# Nanobody variants against a TFIIEalpha/SarR/Rpc3 HTH domain-containing protein

The starting design was a 126-residue nanobody that sat with all three complementarity-determining regions (CDRs) against its target, a TFIIEalpha/SarR/Rpc3 HTH domain-containing protein. All structures and binding effects described here were computed, and none was measured in a laboratory.

Target sequence (possibly one domain of the protein): MKKLFVKALINVFGMDKEDAVAVARTVENVFDGKEEVEDMSIDKHVRSLFYELHRERLLKLRREEYKKKGKYIRKYYWSFNYEAIREEAYREHKEDEYRIYHRLPESAWLVHSYTT

Starting design: EVQLLESGGGEVQPGGSLRLSCAASGFIVVHRLMSWYRQAPGKQREWVSTINLAGKTYYAESVKGRFTISRDNAKNTLYLQMSSLRAEDTAVYYCAAIAGFRTSGDHVSPSFWDYWGQGTLVTVKP

The predicted pose of the binder on its target:
């Protein structure tokens, strides 16, 4: 469960494993074992992360609508997209991208061509 | 609109200390790869320090043990605590950030970073 989500984050975003684990922990803490969480209950700092995860289909967003006192009220609920998470975690070609991204050149001073 | 604004630069004696701040607007600092760079007059922009999404910190060899990168999520601000300053630390200091959540790659290359501040000058007297 958490291991698959971590692998999906690595493959989708090009995260290092340590960073993917930190993001996964943040998301899991928001859910706190629940299947869904209401969008308005999520701290704004975390909500931006949820929208990025949604753009890549790792989270799902469900809408509910009510009328209350003649007003139209909408609520939104987040959940894991386990099917997409599984698909991204098992994608074969992401391992090669992962190795490329974890290469850390010691001499990071790129010799810039003076093309200006 | 994304903006990064450095502050806290100034003139200090050798061995002195300064704390630089980078206030972010238009995006949230938490869970983003961020860094400090510096540029001395007539030199190329030089990587100084990076903090990753897990809070792990990385430093150029020339500043290791003297500088500390950190962030404050509530204030949406990145910091660089500088101590034991030397004349060779004189430079304009810049903060930099990534759009989105990409963290893999050559993060010491200036071309890796999407957003830059305008810089704050640090002058260490000879």
């Amino acid at each position: 469960m958490k291991k698959l989500f971590v692998k999906a984050l690595i493959n989708v975003f090009g995260m290092d494993k340590e960073d993917a684990v930190a993001v996964a922990r943040t998301v899991e803490n928001v859910f706190d074992g629940k299947e869904e969480v209401e969008d308005m209950s999520i701290d704004k700092h975390v909500r931006s992360l949820f929208y990025e995860l949604h753009r890549e289909r790792l989270l799902k967003l469900r809408r509910e609508e009510y009328k209350k006192k003649g007003k139209y009220i909408r609520k939104y609920y987040w959940s894991f997209n386990y099917e997409a998470i599984r698909e991204e975690a098992y994608r074969e070609h992401k391992e090669d991208e992962y190795r490329i991204y974890h290469r850390l050149p010691e001499s990071a001073w790129l010799v810039h061509s003076y093309t200006t | 609109e994304v903006q990064l604004l450095e502050s806290g630069g100034g003139e200090v004696q050798p061995g002195g200390s300064l704390r630089l701040s980078c206030a972010a607007s238009g995006f949230i600092v938490v869970h983003r790869l961020m860094s400090w760079y510096r540029q001395a007059p007539g030199k190329q922009r030089e990587w100084v320090s990076t903090i990753n999404l897990a809070g792990k910190t990385y430093y150029a060899e020339s500043v290791k043990g003297r500088f500390t990168i950190s962030r404050d999520n509530a204030k949406n601000t990145l910091y660089l605590q500088m101590s034991s300053l030397r004349a060779e630390d004189t430079a304009v200091y810049y903060c930099a950030a990534i759009a989105g959540f990409r963290t893999s790659g050559d993060h010491v290359s200036p071309s890796f970073w999407d957003y830059w501040g305008q810089g704050t000058l640090v002058t260490v007297k000879p």

Numbering is sequential along each chain and follows no antibody scheme. In CDR1, Ile28 and Val30 rested against His45, on a target helix. In CDR2, Asn52 hydrogen-bonded to the target's Glu18 and Asp19, and the backbone of Leu53 and Ala54 also bonded to Asp19. In CDR3, Phe101 lay against target Phe13, Met15, Leu49 and Glu52. Nearby, binder Thr103 bonded to target Asp19 and the Asp16 backbone, and binder Ser104 to Gly14 in a target loop.

## 1. V30S

The CDR1 replacement V30S scored about level with the starting design. Valine had touched target His45, whereas the smaller serine found no lasting partner and the binder shifted. The valine contact therefore seemed to contribute little. The start remained the parent sequence, the best design so far and the basis for the next step.

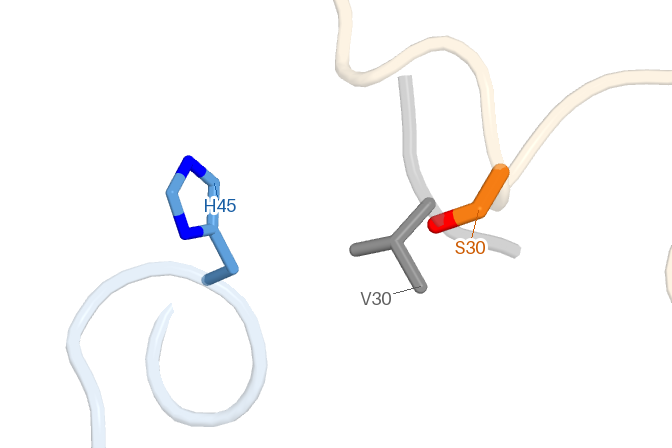
V30S beside target His45, with the old side chain in gray, the new one in orange and the target residue in blue. Here and below, any dashes link polar atoms that lie close in one sampled model; a bond that most other predictions lack is treated as absent in the text.

## 2. S104G

With S104G in CDR3, predicted affinity fell, so serine stayed. It had bonded to the backbone of target Gly14 through its own backbone and its hydroxyl. The glycine variant could not be placed reliably on the target, possibly because glycine made the loop too flexible.

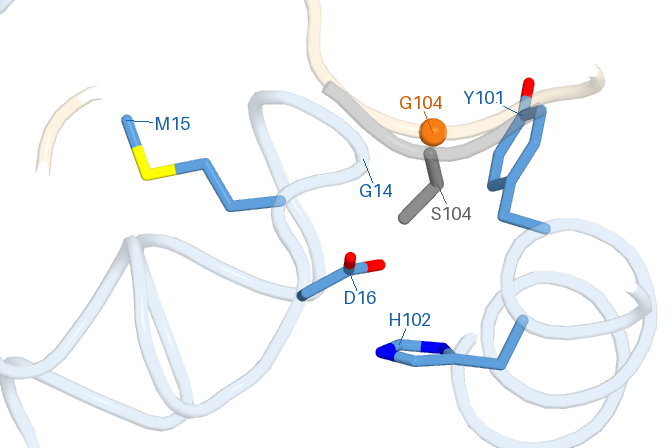
S104G laid onto the parent's pose, with target Gly14, Met15, Asp16, Tyr101 and His102.

## 3. D106W

D106W, also in CDR3, was computed to be unfavorable and was dropped. The aspartate had made no persistent contact with the target, and the variant's placement was uncertain, so the contacts did not explain the result.

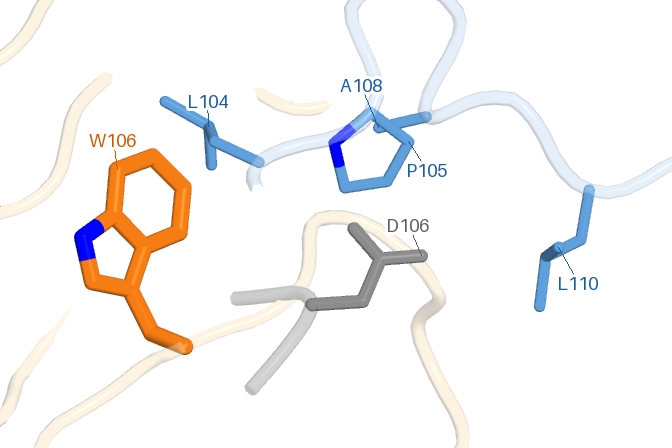
D106W laid onto the parent's pose, with target Leu104, Pro105, Ala108 and Leu110.

## 4. F101L

The CDR3 replacement F101L scored far above the parent sequence and was carried forward. Leucine met the same target residues as phenylalanine had (Phe13, Met15, Leu49 and Glu52), although the binder settled differently. With the partners unchanged, shape was the likely cause: a smaller, branched side chain may have fitted this largely hydrophobic patch better than a flat ring.

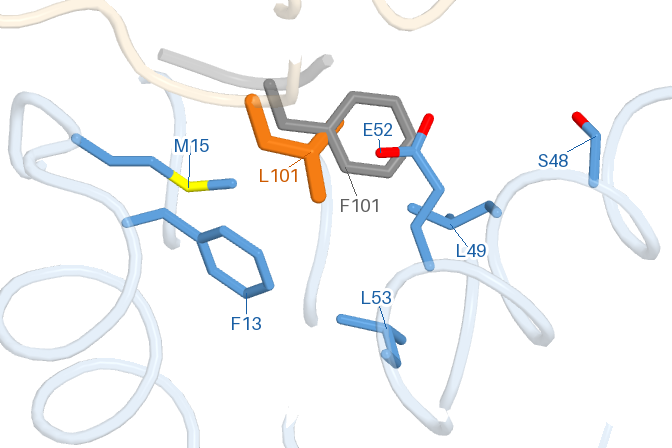
F101L among target Phe13, Met15, Ser48, Leu49, Glu52 and Leu53.

## 5. T103L

T103L in CDR3 made the design far less likely to bind, by the model, and was discarded. In the parent, threonine paired its backbone with target Gly14 and hydrogen-bonded to the Asp16 backbone and to Asp19, against which it also rested. The variant had no dependable binding geometry. Leucine, bulkier and lacking a hydroxyl, probably could not satisfy this polar site.

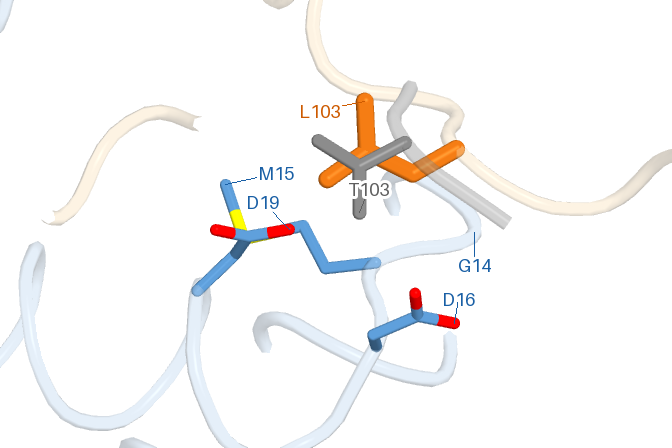
T103L laid onto the parent's pose, with target Gly14, Met15, Asp16 and Asp19.

## 6. I28Y

With I28Y in CDR1, predicted affinity rose, and the variant became the parent sequence. Isoleucine had reached only target His45, while the larger tyrosine spread along the helix over Lys44, His45 and Ser48. The binder also moved, and its His31 came to lie against target His45 and hydrogen-bond to it. Both the wider coverage and the recruited neighbor may have helped.

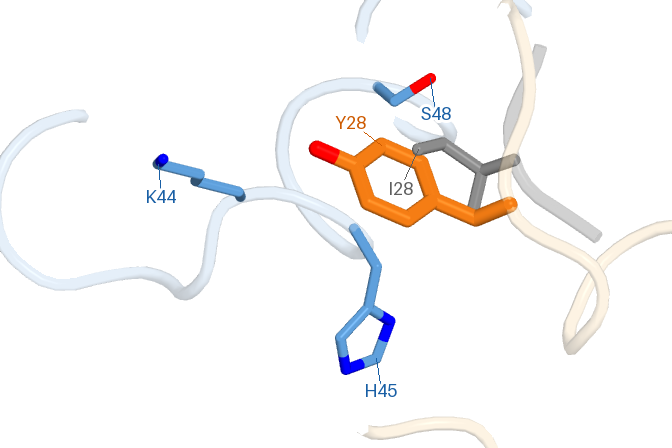
I28Y with target Lys44, His45 and Ser48.

## 7. Y58N

Y58N in CDR2 left predicted affinity about the same and was not kept. Tyrosine had only grazed target Glu18, and asparagine held no steady contact. As the binder shifted, its His31 lost a hydrogen bond to target His45, at no evident cost.

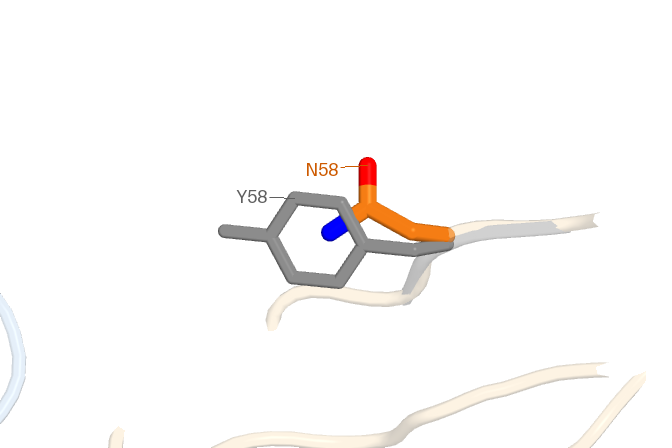
Y58N with the old binder laid onto the new pose and no target residue close enough to draw.

## 8. V30E

V30E in CDR1 was computed to be favorable and joined F101L and I28Y in the parent sequence. Glutamate lay against target His45 as valine had, and added a hydrogen bond to it. Elsewhere, the backbone of binder Ala54 gained a bond to target Asp19, while binder His31 lost its hydrogen bonding to His45. Since serine had made no difference here, albeit in an earlier parent, glutamate's reach and carboxylate probably mattered more than polarity alone.

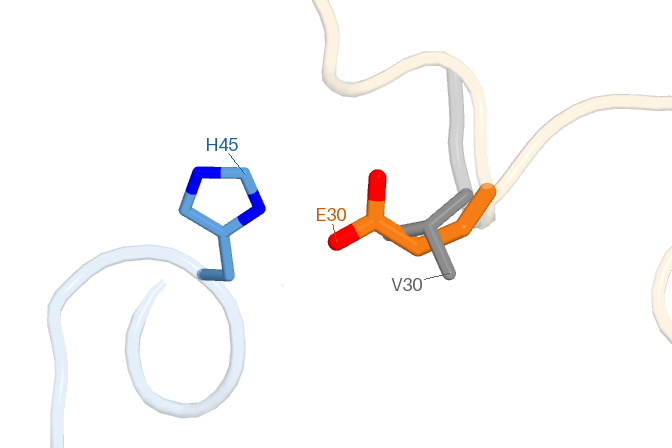
V30E beside target His45, with the old binder laid onto the new pose.

## 9. Y58R

The CDR2 replacement Y58R scored about even with the parent sequence, which was retained. In this parent, tyrosine leaned on target Trp109. Arginine formed no lasting contact in the shifted complex, so its positive charge apparently went unused.

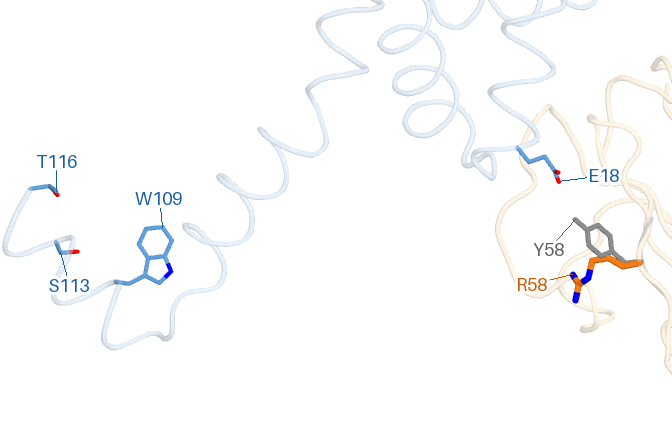
Y58R with target Glu18, Trp109, Ser113 and Thr116.

## 10. S104R

S104R in CDR3 was computed to be roughly neutral and was not adopted. Arginine kept the backbone pairing with target Gly14 but lost serine's bond to Asp16. It instead bonded to the target's Met15 backbone and lay along Gly14, Met15, Tyr98 and Arg99. Repulsion from the similarly charged Arg99 may have offset those gains. Taken with step 2, this suggested that a well-held backbone mattered more here than the hydroxyl.

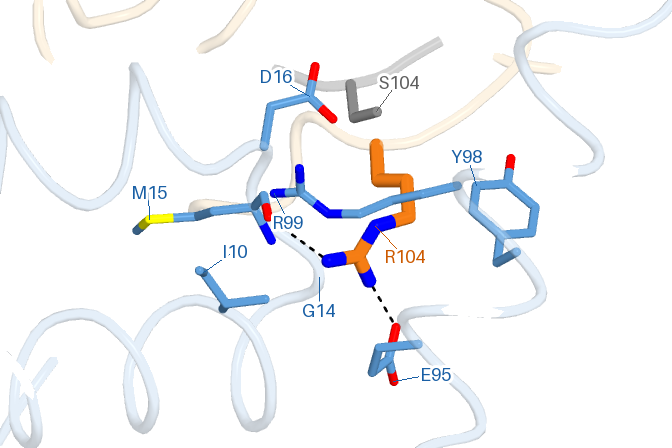
S104R with target Ile10, Gly14, Met15, Asp16, Glu95, Tyr98 and Arg99.

## 11. T103Y

With T103Y in CDR3, predicted affinity fell steeply, and threonine stayed. Tyrosine still bonded to target Asp19 and touched Gly14 and Met15, but it lost the bond to the Asp16 backbone, and its backbone pairing moved from Gly14 to Phe13. Binder Ser104 lost its bonds to target Gly14 and Asp16, and binder Leu101 came away from Met15.

Binder Arg102 gained a bond to the target's Val12 backbone and a salt bridge with Glu56, which did not compensate. As with leucine, a larger side chain seemed unable to preserve the close fit around threonine.

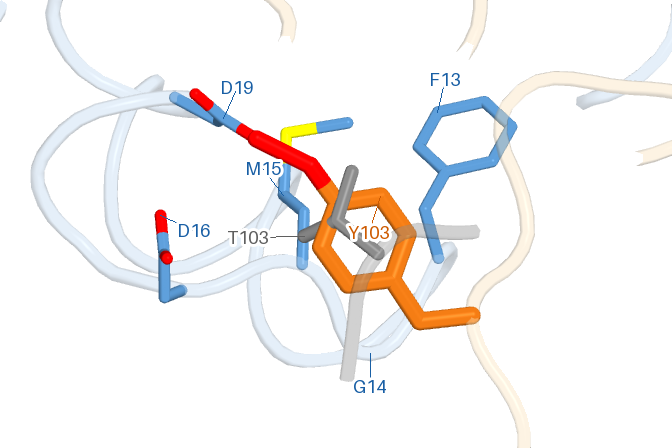
T103Y with target Phe13, Gly14, Met15, Asp16 and Asp19.

## 12. N52K

N52K in CDR2 left the design about as likely to bind, by the model, and was set aside. Asparagine's hydrogen bonds to target Glu18 and Asp19 gave way to a salt bridge from lysine to Asp16. In the shifted complex, binder Ala54 met target Asp19 and binder Thr103 met Met15, while binder Lys56 left Glu18 and binder Ser104 lost its bond to Asp16. Gains and losses on this acidic stretch appeared to balance.

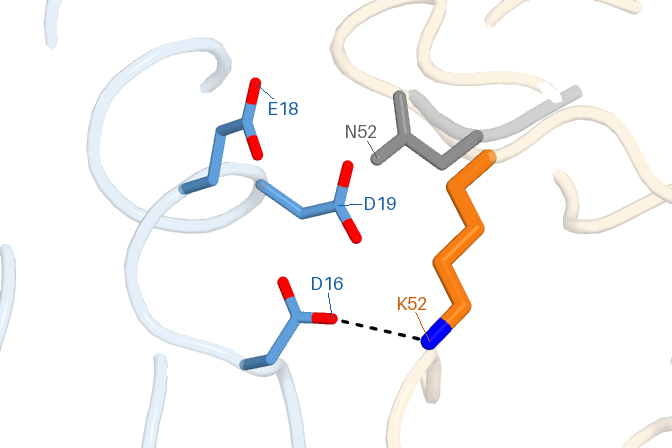
N52K with target Asp16, Glu18 and Asp19.

## 13. V108I

The CDR3 replacement V108I scored close to the parent sequence, so valine remained. Valine had touched target Trp109, but the binder moved and isoleucine kept no regular contact. That interaction seemed dispensable.

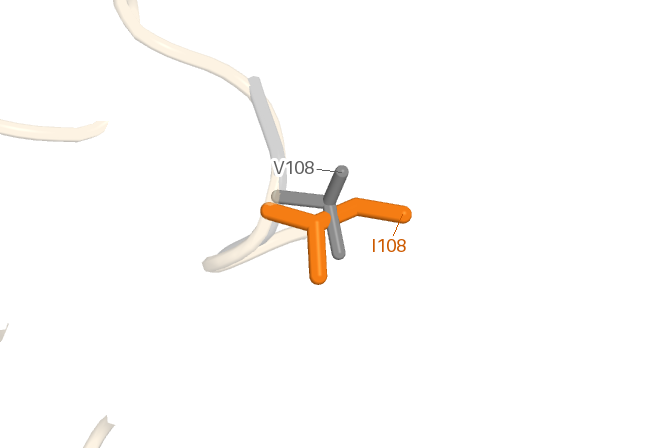
V108I with the old binder laid onto the new pose and no target residue near enough to show.

## 14. K56H

With K56H in CDR2, predicted affinity held roughly steady, and the parent was unchanged. Histidine rested on target Glu18 as lysine had and added a hydrogen bond. The bond may merely have made up for the weaker charge attraction of a mostly neutral side chain.

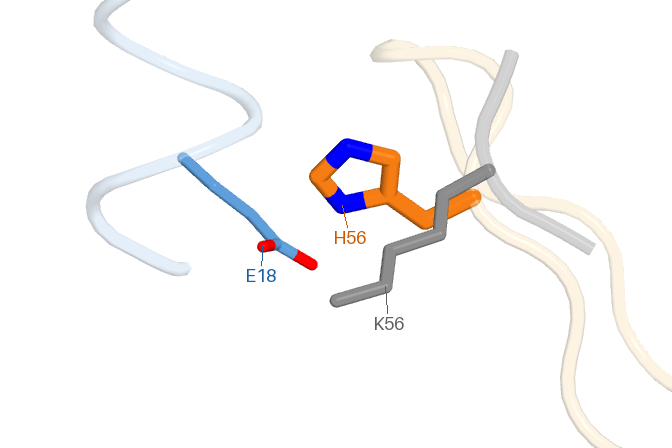
K56H beside target Glu18.

## 15. Y58F

Y58F in CDR2 was computed to be about neutral and was not carried forward. The replacement removed only the hydroxyl, yet the ring no longer stayed against target Trp109. Like the asparagine and arginine variants, it implied that this position contributed little.

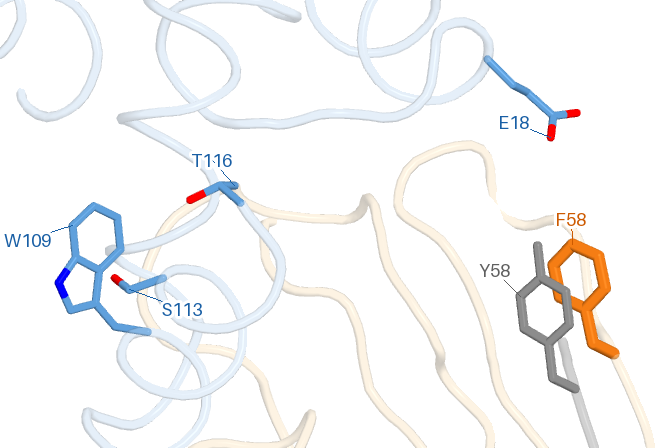
Y58F with target Glu18, Trp109, Ser113 and Thr116.

## Final design and target preferences

The best design was the variant from step 8, carrying I28Y, V30E and F101L. It scored far above the start, and its interface was predicted with confidence.

Final design: EVQLLESGGGEVQPGGSLRLSCAASGFYVEHRLMSWYRQAPGKQREWVSTINLAGKTYYAESVKGRFTISRDNAKNTLYLQMSSLRAEDTAVYYCAAIAGLRTSGDHVSPSFWDYWGQGTLVTVKP

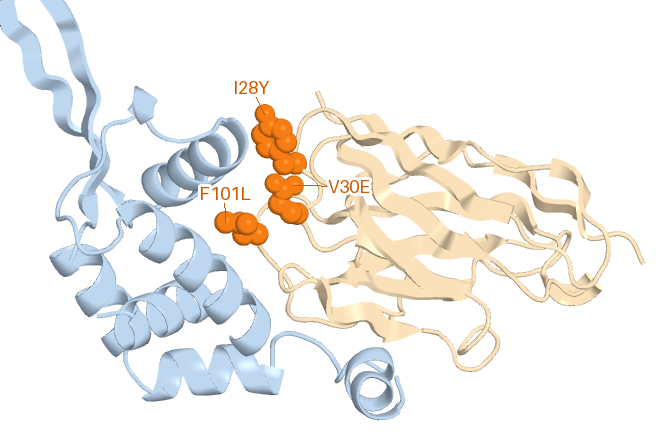
The whole final complex, with the target in pale blue, the binder in pale orange and the side chains that differ from the start as orange spheres.

The predictions favored a CDR3 fitted closely to the target's Phe13 to Asp19 stretch. Binder position 101 did much better with leucine than phenylalanine against the hydrophobic patch. Position 103 favored small, hydrogen-bonding threonine, and position 104 accepted serine or arginine, each of which kept the backbone paired with target Gly14. In CDR1, the predictions preferred a broad aromatic side chain at 28 and a glutamate at 30 able to bond to target His45.

Binder positions 52 and 56 tolerated the polar alternatives tried against the target's acidic residues, while 58 and 108 could each lose contact with target Trp109 at little predicted cost. The replacements to avoid in the binder, by the model, were glycine at 104, tryptophan at 106 and, above all, larger side chains such as leucine or tyrosine at 103.